Side-chain changes in an antibody Fv against a Listeriaceae DUF960 domain-containing protein

The antibody Fv is modelled over a surface of the Listeriaceae DUF960 domain-containing protein where strands, loops and helices meet. The strands supply mostly aromatic and aliphatic side chains, the loops add tyrosines and acidic residues, and the helices contribute some basic ones. All structures and binding effects described here are calculated and would have to be checked in the laboratory.

Target sequence: MAKSKLFCHGKRRESHKMPPKYRTRAIDAEIPFEIQDILWQLFTILKQSQKPIDYLHVFELSIEPETQRQTIYHRQEVPAYKKTVHATLTTTKPIHHTIWIIEEADYLMMLFPSDY

Starting design: VH: EVKLVESGGGLVKPGGSLKLSCAASGFSLAGKRLSWVRQTPEKRLEWVVSIGPDDSGQYLDSVKGRFTVSRDNARNILYLQMTSLRSEDTAMYFCARKRIELTEIRSYMWVWGAGTSVTVSS VL: DVLMTQTPLSLPVSLGDQASISCRSSQTLVSYFGYNYLDWFLQKPGQSPKLLIYKASNRASGVPDRFSGSGSGTDFTLKISRVEAEDLGVYYCFQSVTAPYTFGGGTKLEIK

Backbone model:
């Protein structure tokens, strides 16, 4: 990754590049790409809407009983945020899981809690 | 208990080689960022290299091309292969990892080993 | 590379005094997530470094409340409200925003 210039009073105050995104082997094996993409989109929406964001994002995936849609409950603790999204999947069946996105200083990781 | 234990240090002549090991317990190394950090005899701390989730290494410029970080996920060991050693590489070498505490009071922690000593001397 | 400058290099104190250590970086330490990734460590003789403060102002688990960190961007301070014998040692600031990650030169807290 190229070294970025940072600014304060004539220097950049923060990095504007999104860090590289990774996922564990377990996520790769068990979570369809369609669902992974939705989780990254929910994360990105929150990042664009506020600063700072938490370094731990929790996604609780469940199946809406009546519609069989993918329900995703996205939350972080600091600052407090919760949002429920109901997605109609086109290529995959909805699933039950808990999935995290965590921030390290220079990368992001999608993982199951048990991977940590 | 999360634990890191370094080994493989010793006395080496300039131009020589050593391979350091860092045995991890209490977590799986696979996909984790870990770092080698050294402390010189003058007590200066230098970050030497980190291995990223994709097994790529990010090196201190002065060791680039001479040191190689790698890991064996099956054995849960991180390695630092050092070659073309110089007197300025003399230091205590630590293995370190940053992690989030996942308890009710979430905090941020660094896990350090006790270090392994490397002396490069004629 | 991000240069980390600590002052003072040596800080003699009497027990019970307040102590203040400065760390300045050559570049902002604000990450993509909007946090200052500046940590403070204490190293006692014969030991590996121990985390005191993370993300500029958060005390690590088990660290007494007499330790506090402050600052943002490029200018950071560690304060100890009442120095105790167990606080003696070398303090380092550390940035983990941009590789290569870098440490300050250290501040030795010692008895007058």
């Amino acid at each position: 990754m190229a070294k970025s210039k940072l600014f304060c009073h004539g220097k950049r105050r923060e990095s504007h590049k999104m860090p590289p995104k990774y996922r564990t082997r377990a996520i790769d094996a068990e979570i369809p790409f369609e669902i992974q993409d939705i989780l990254w989109q929910l994360f990105t929406i929150l990042k664009q809407s506020q600063k700072p964001i938490d370094y731990l994002h929790v996604f609780e995936l469940s199946i809406e009983p009546e519609t069989q849609r993918q329900t995703i409950y996205h939350r972080q603790e600091v600052p407090a945020y919760k949002k429920t999204v109901h997605a109609t999947l086109t290529t995959t069946k909805p699933i039950h899981h808990t999935i995290w996105i965590i921030e390290e200083a220079d990368y992001l990781m999608m993982l199951f809690p048990s991977d940590y | 208990e999360v634990k890191l234990v370094e080994s493989g240090g010793g006395l080496v002549k300039p131009g020589g080689s050593l391979k350091l090991s860092c045995a991890a317990s209490g977590f799986s190394l696979a996909g984790k960022r870990l770092s080698w950090v050294r402390q010189t005899p003058e007590k200066r701390l230098e970050w030497v290299v980190s291995i990223g989730p994709d097994d790529s290494g990010q090196y201190l410029d002065s060791v680039k091309g001479r040191f190689t970080v790698s890991r064996d996920n099956a054995r849960n060991i991180l390695y630092l292969q050092m070659t073309s050693l110089r007197s300025e590489d003399t230091a205590m070498y630590f293995c370190a990892r940053k992690r989030i505490e996942l308890t009710e009071i979430r905090s941020y922690m660094w896990v350090w080993g006790a270090g392994t000593s490397v002396t490069v001397s004629s | 590379d991000v240069l980390m400058t600590q002052t003072p290099l040596s800080l003699p104190v009497s027990l019970g005094d307040q102590a203040s250590i400065s760390c300045r970086s050559s570049q902002t330490l604000v990450s993509y997530f909007g946090y200052n990734y500046l940590d403070w460590f204490l190293q006692k003789p014969g030991q590996s470094p121990k985390l005191l403060i993370y993300k500029a102002s958060n005390r690590a688990s088990g660290v007494p409340d007499r330790f506090s960190g402050s600052g943002s961007g490029t200018d950071f301070t560690l304060k100890i409200s009442r120095v105790e014998a167990e606080d003696l040692g070398v303090y380092y600031c550390f940035q983990s925003v941009t590789a290569p990650y870098t440490f300050g030169g250290g501040t030795k807290l010692e008895i007058k």

Numbering is sequential along each chain rather than by an antibody scheme. Binder residues are marked VH or VL, and each candidate is made from, and compared with, the working design, meaning the best so far.

The first candidate changes VH Arg106 to His in CDR-H3 and is predicted to bind more weakly than the starting design. Histidine is shorter and mostly uncharged, but neither version has a reliable placement on the target, so no particular contact explains the loss.

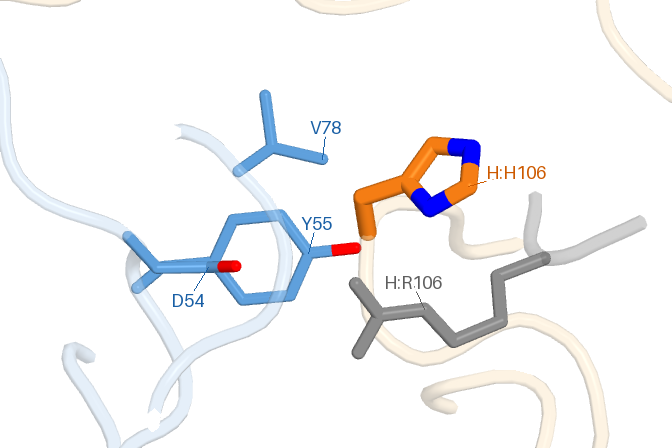
VH Arg106 to His, with the old binder laid onto the new pose, showing the old side chain in gray, the new in orange, and target Asp54, Tyr55 and Val78 in blue. These views use one predicted model apiece and draw its polar contacts as dashes; the text follows the consensus of the predictions, so the two can differ.

Changing VH Lys32 to Ser in CDR-H1 leaves predicted binding about the same. The small serine makes no lasting contact with the target, and the lysine's role in the starting design is uncertain. Lysine stays.

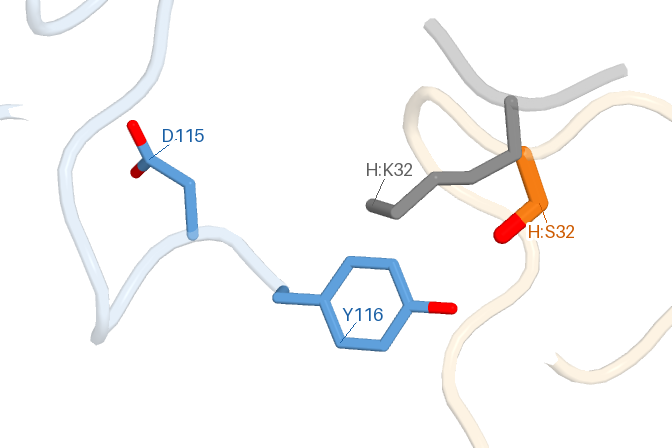
VH Lys32 to Ser, with target Asp115 and Tyr116.

A candidate combining VH Ile100 to Tyr and VH Leu102 to Glu, both in CDR-H3, is predicted to bind more weakly. Aliphatic side chains give way to a bulky ring and a negative charge. The binding geometry is uncertain before and after, and either change could be responsible.

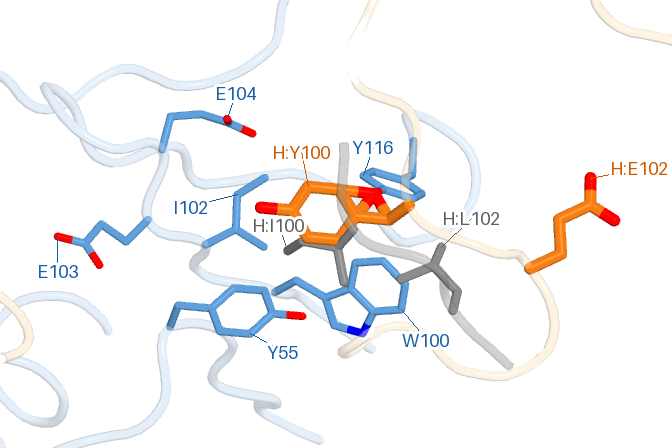
VH Ile100 to Tyr and VH Leu102 to Glu, with target Tyr55, Trp100, Ile102 and Tyr116.

With VL Tyr101 to Trp in CDR-L3, computed binding is essentially unchanged. The larger ring keeps the position aromatic but does not settle how the Fv sits, and tyrosine is retained.

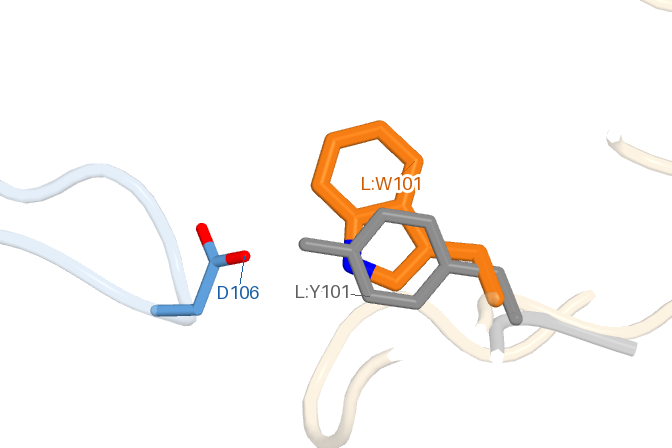
VL Tyr101 to Trp, with target Asp106.

The change of VH Arg106 to Tyr gives an Fv predicted to bind more weakly. Both histidine and tyrosine now fall short of arginine, which suggests that its charge or flexible reach matters, although the placement remains too uncertain to identify a partner.

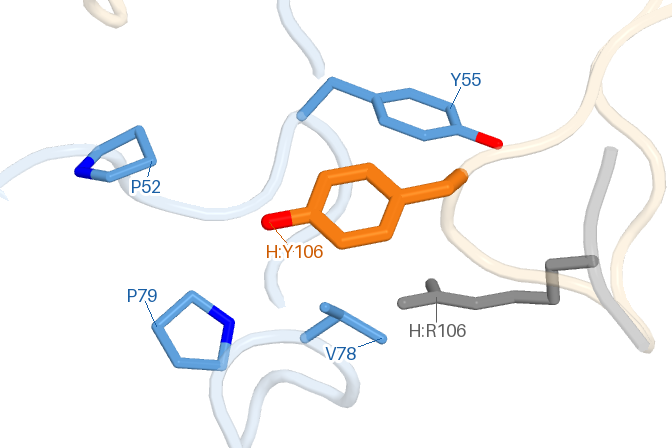
VH Arg106 to Tyr, with the old binder laid onto the new pose, and target Pro52, Tyr55, Val78 and Pro79.

When VH Gly31 to Met in CDR-H1 accompanies VL Tyr32 to Ile in CDR-L1, the candidate is predicted to bind more weakly. No dependable contacts emerge, so the effect of adding methionine cannot be separated from that of removing the aromatic ring.

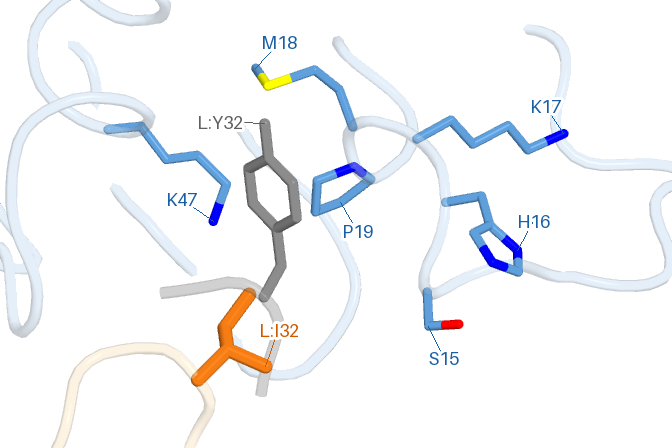
VL Tyr32 to Ile, with target Lys17, Met18, Pro19 and Lys47.

A candidate carrying only VL Tyr32 to Ser is also predicted to bind more weakly. Serine keeps a hydroxyl but lacks the ring and reach of tyrosine. Lost packing is a plausible cause, though the complex is still poorly defined. The starting sequence remains the working design.

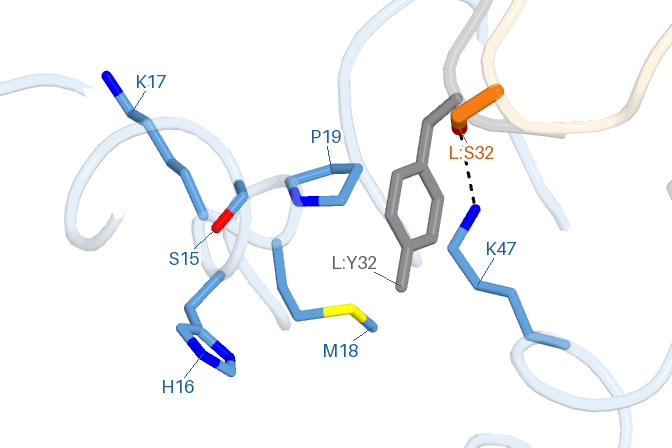
VL Tyr32 to Ser, with target Ser15, Lys17, Met18, Pro19 and Lys47.

With VH Gly31 to Glu, the Fv is predicted to bind more tightly, and this candidate becomes the working design. The Fv now takes a credible position, in which the glutamate lies against target Thr24 and Arg25, hydrogen bonds to the Arg25 backbone and forms a salt bridge with its side chain. Glycine has no side chain to offer, so the new charge pair probably helps anchor CDR-H1.

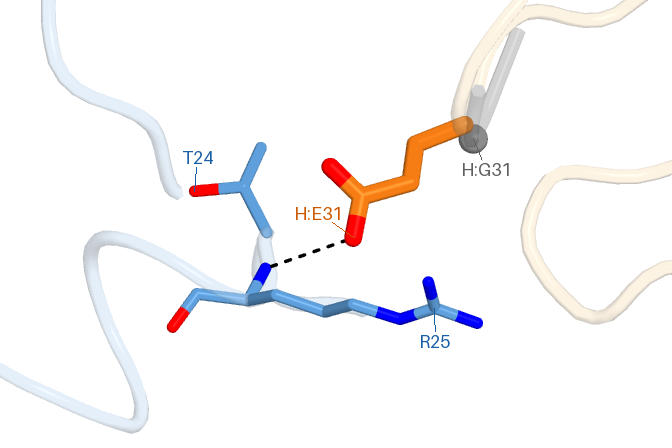
VH Gly31 to Glu, with target Thr24 and Arg25.

The next candidate pairs VH Ile100 to Leu in CDR-H3 with VL Ser96 to Gly in CDR-L3 and is predicted to bind more tightly. Isoleucine rests against target Tyr55 and Tyr116, whereas leucine meets Tyr55, Ile102 and Glu104 and keeps the backbone hydrogen bond to Tyr116. VL position 96 only grazes target Ala105 in either form. Elsewhere, the VH Glu101 backbone gains a hydrogen bond to target Tyr55, while VL Tyr35 loses its packing against target Ile53. Leucine's branching may suit this largely hydrophobic patch better, but neither change is tested alone. Both are carried forward.

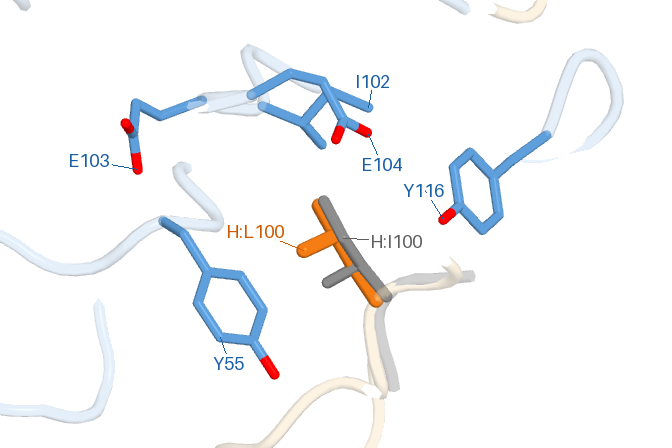
VH Ile100 to Leu, with target Tyr55, Ile102, Glu104 and Tyr116.

Together, VH Lys32 to Asn and VL Gln27 to Glu, the latter in CDR-L1, yield a candidate predicted to bind more weakly. The lysine hydrogen bonds to the backbone of target Asp115 and lies along Tyr116, while the shorter asparagine only brushes them. The glutamate reaches target Lys11, where glutamine had no stable partner, and VH Lys98 gains a salt bridge with target Glu104. Losing the lysine contacts may outweigh these gains, but the changes are coupled, and serine at VH position 32 made little difference in the starting design. Neither is kept.

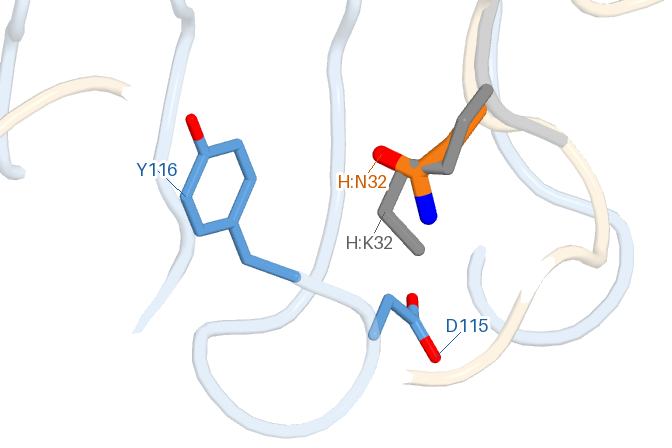
VH Lys32 to Asn, with target Asp115 and Tyr116.

After VL Val30 to Arg in CDR-L1, the Fv is predicted to bind more weakly. Valine has no persistent target contact, and arginine only skims target Glu14 without forming a salt bridge. VL Phe33 gains contact with target Tyr55, but VH Arg106 loses its packing against target Asp54, so the cost may be indirect. Valine stays.

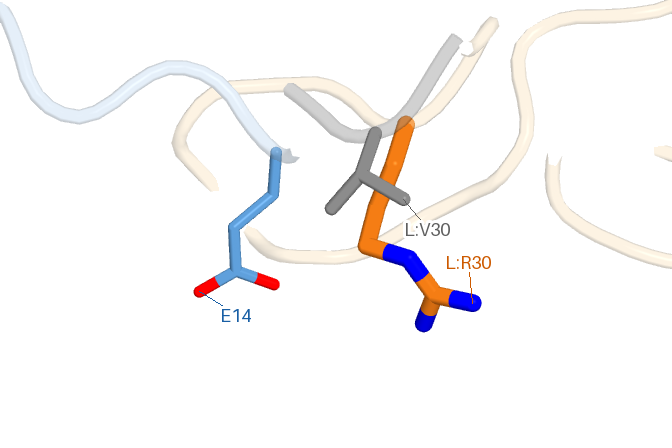
VL Val30 to Arg, with target Glu14.

Changing VH Gly52 to Leu in CDR-H2 produces a candidate predicted to bind more tightly. Glycine does not engage the target, while leucine lightly contacts target Tyr22 and Tyr107, and VH Arg33 gains a hydrogen bond to the backbone of target Glu104. With so little direct contact, the benefit may come from steadying the neighbouring binder loops. The leucine joins the working design.

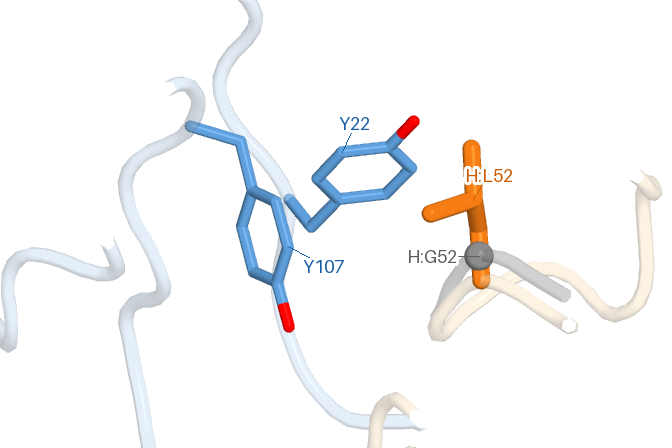
VH Gly52 to Leu, with target Tyr22 and Tyr107.

The candidate with VL Tyr32 to Phe is predicted to bind more weakly and is set aside. Tyrosine sits against target Ser15, Lys17, Met18, Pro19 and Lys47. Phenylalanine gives up Ser15 and Lys17, adds Phe43 and makes a backbone hydrogen bond to Lys47. VH Leu52, VH Arg106 and VL Phe33 gain packing against target Tyr107, Leu56 and Asp54, respectively, but the bond from VH Arg33 to target Glu104 disappears. Since serine also fares worse here, ring and hydroxyl together may fit this partly polar patch best.

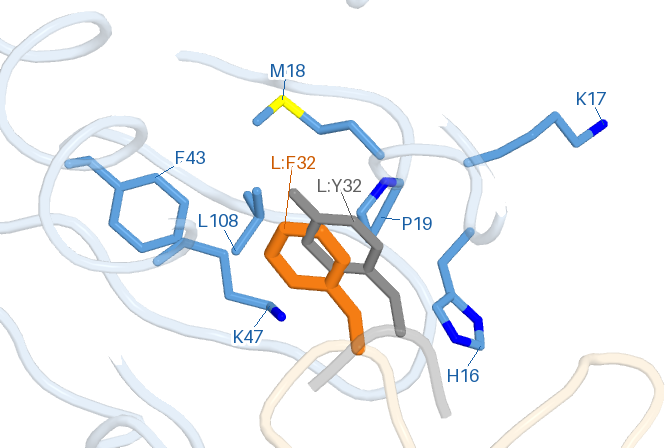
VL Tyr32 to Phe, with target Lys17, Met18, Pro19, Phe43 and Lys47.

Combining VH Arg106 to Pro with VL Tyr32 to Phe gives an Fv predicted to bind far more weakly, and neither change is kept. Arginine spans target Asp54, Tyr55, Glu77 and Val78 and forms a salt bridge with Asp54. Proline engages only Tyr55, through packing and a backbone hydrogen bond, while the phenylalanine sits much as in the previous candidate but retains Lys17.

The Fv also shifts on the target. VH Gln58 gains a hydrogen bond to target Asp106, and VH Tyr108 meets target Tyr55 and the Glu103 backbone. However, VH Leu100 leaves target Ile102, and the hydrogen bonds from VH Arg33 to target Glu104 and from VH Glu101 to target Tyr55 are lost. The loss exceeds that from phenylalanine alone, so proline probably adds a cost by removing the charge and constraining CDR-H3.

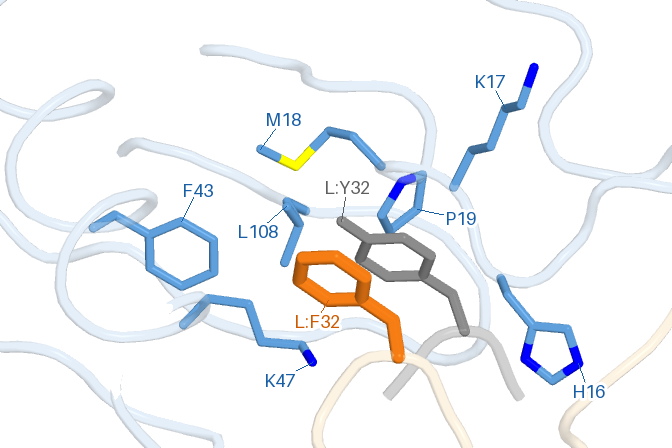
VL Tyr32 to Phe in the paired candidate, with target Lys17, Met18, Pro19, Phe43 and Lys47.

The best design overall carries VH Gly31 to Glu, VH Gly52 to Leu, VH Ile100 to Leu and VL Ser96 to Gly. It is predicted to bind far more tightly than the starting design, with moderate confidence in its modelled interface.

Final design: VH: EVKLVESGGGLVKPGGSLKLSCAASGFSLAEKRLSWVRQTPEKRLEWVVSILPDDSGQYLDSVKGRFTVSRDNARNILYLQMTSLRSEDTAMYFCARKRLELTEIRSYMWVWGAGTSVTVSS VL: DVLMTQTPLSLPVSLGDQASISCRSSQTLVSYFGYNYLDWFLQKPGQSPKLLIYKASNRASGVPDRFSGSGSGTDFTLKISRVEAEDLGVYYCFQGVTAPYTFGGGTKLEIK

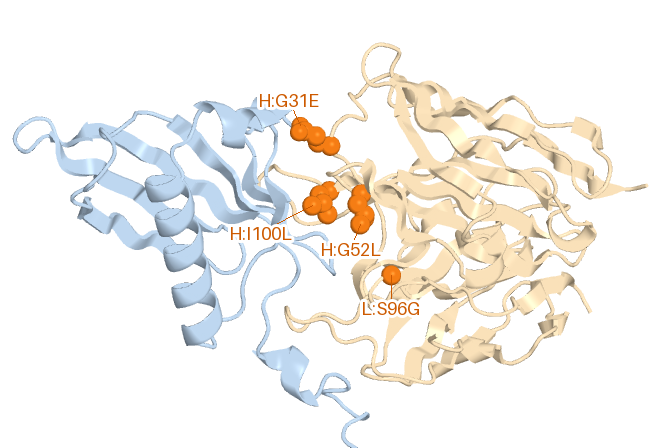
The whole final complex, with the target in pale blue, the binder in pale orange and the side chains that differ from the start as orange spheres.

For this target, the predictions favor a hydrophobic centre bordered by matched charges. At the centre, VH Leu100 and Leu102 together cover target Tyr55, Leu56, Trp100, Ile102 and Tyr116, while the CDR-H3 backbone hydrogen bonds to Tyr55 and Tyr116. Around them, VH Glu31 pairs with target Arg25, VH Arg33 with target Asp106 and VH Arg106 with target Asp54, and the long VH Lys32 reaches the backbone of target Asp115. VH Pro53, with Leu52 alongside, covers target Tyr22 and Tyr107.

On VL, the predictions favor aromatic residues: Tyr32 and Phe33 around target Pro19, and Tyr35, Tyr37 and Tyr101 for hydrogen bonds to target Ile53, Glu103 and Asp106, respectively. They disfavor ring side chains in place of VH Arg106, serine or phenylalanine in place of VL Tyr32, and arginine at VL position 30. On the less certain evidence of paired changes, they also argue against asparagine at VH position 32 and against adding bulk and negative charge together at VH positions 100 and 102.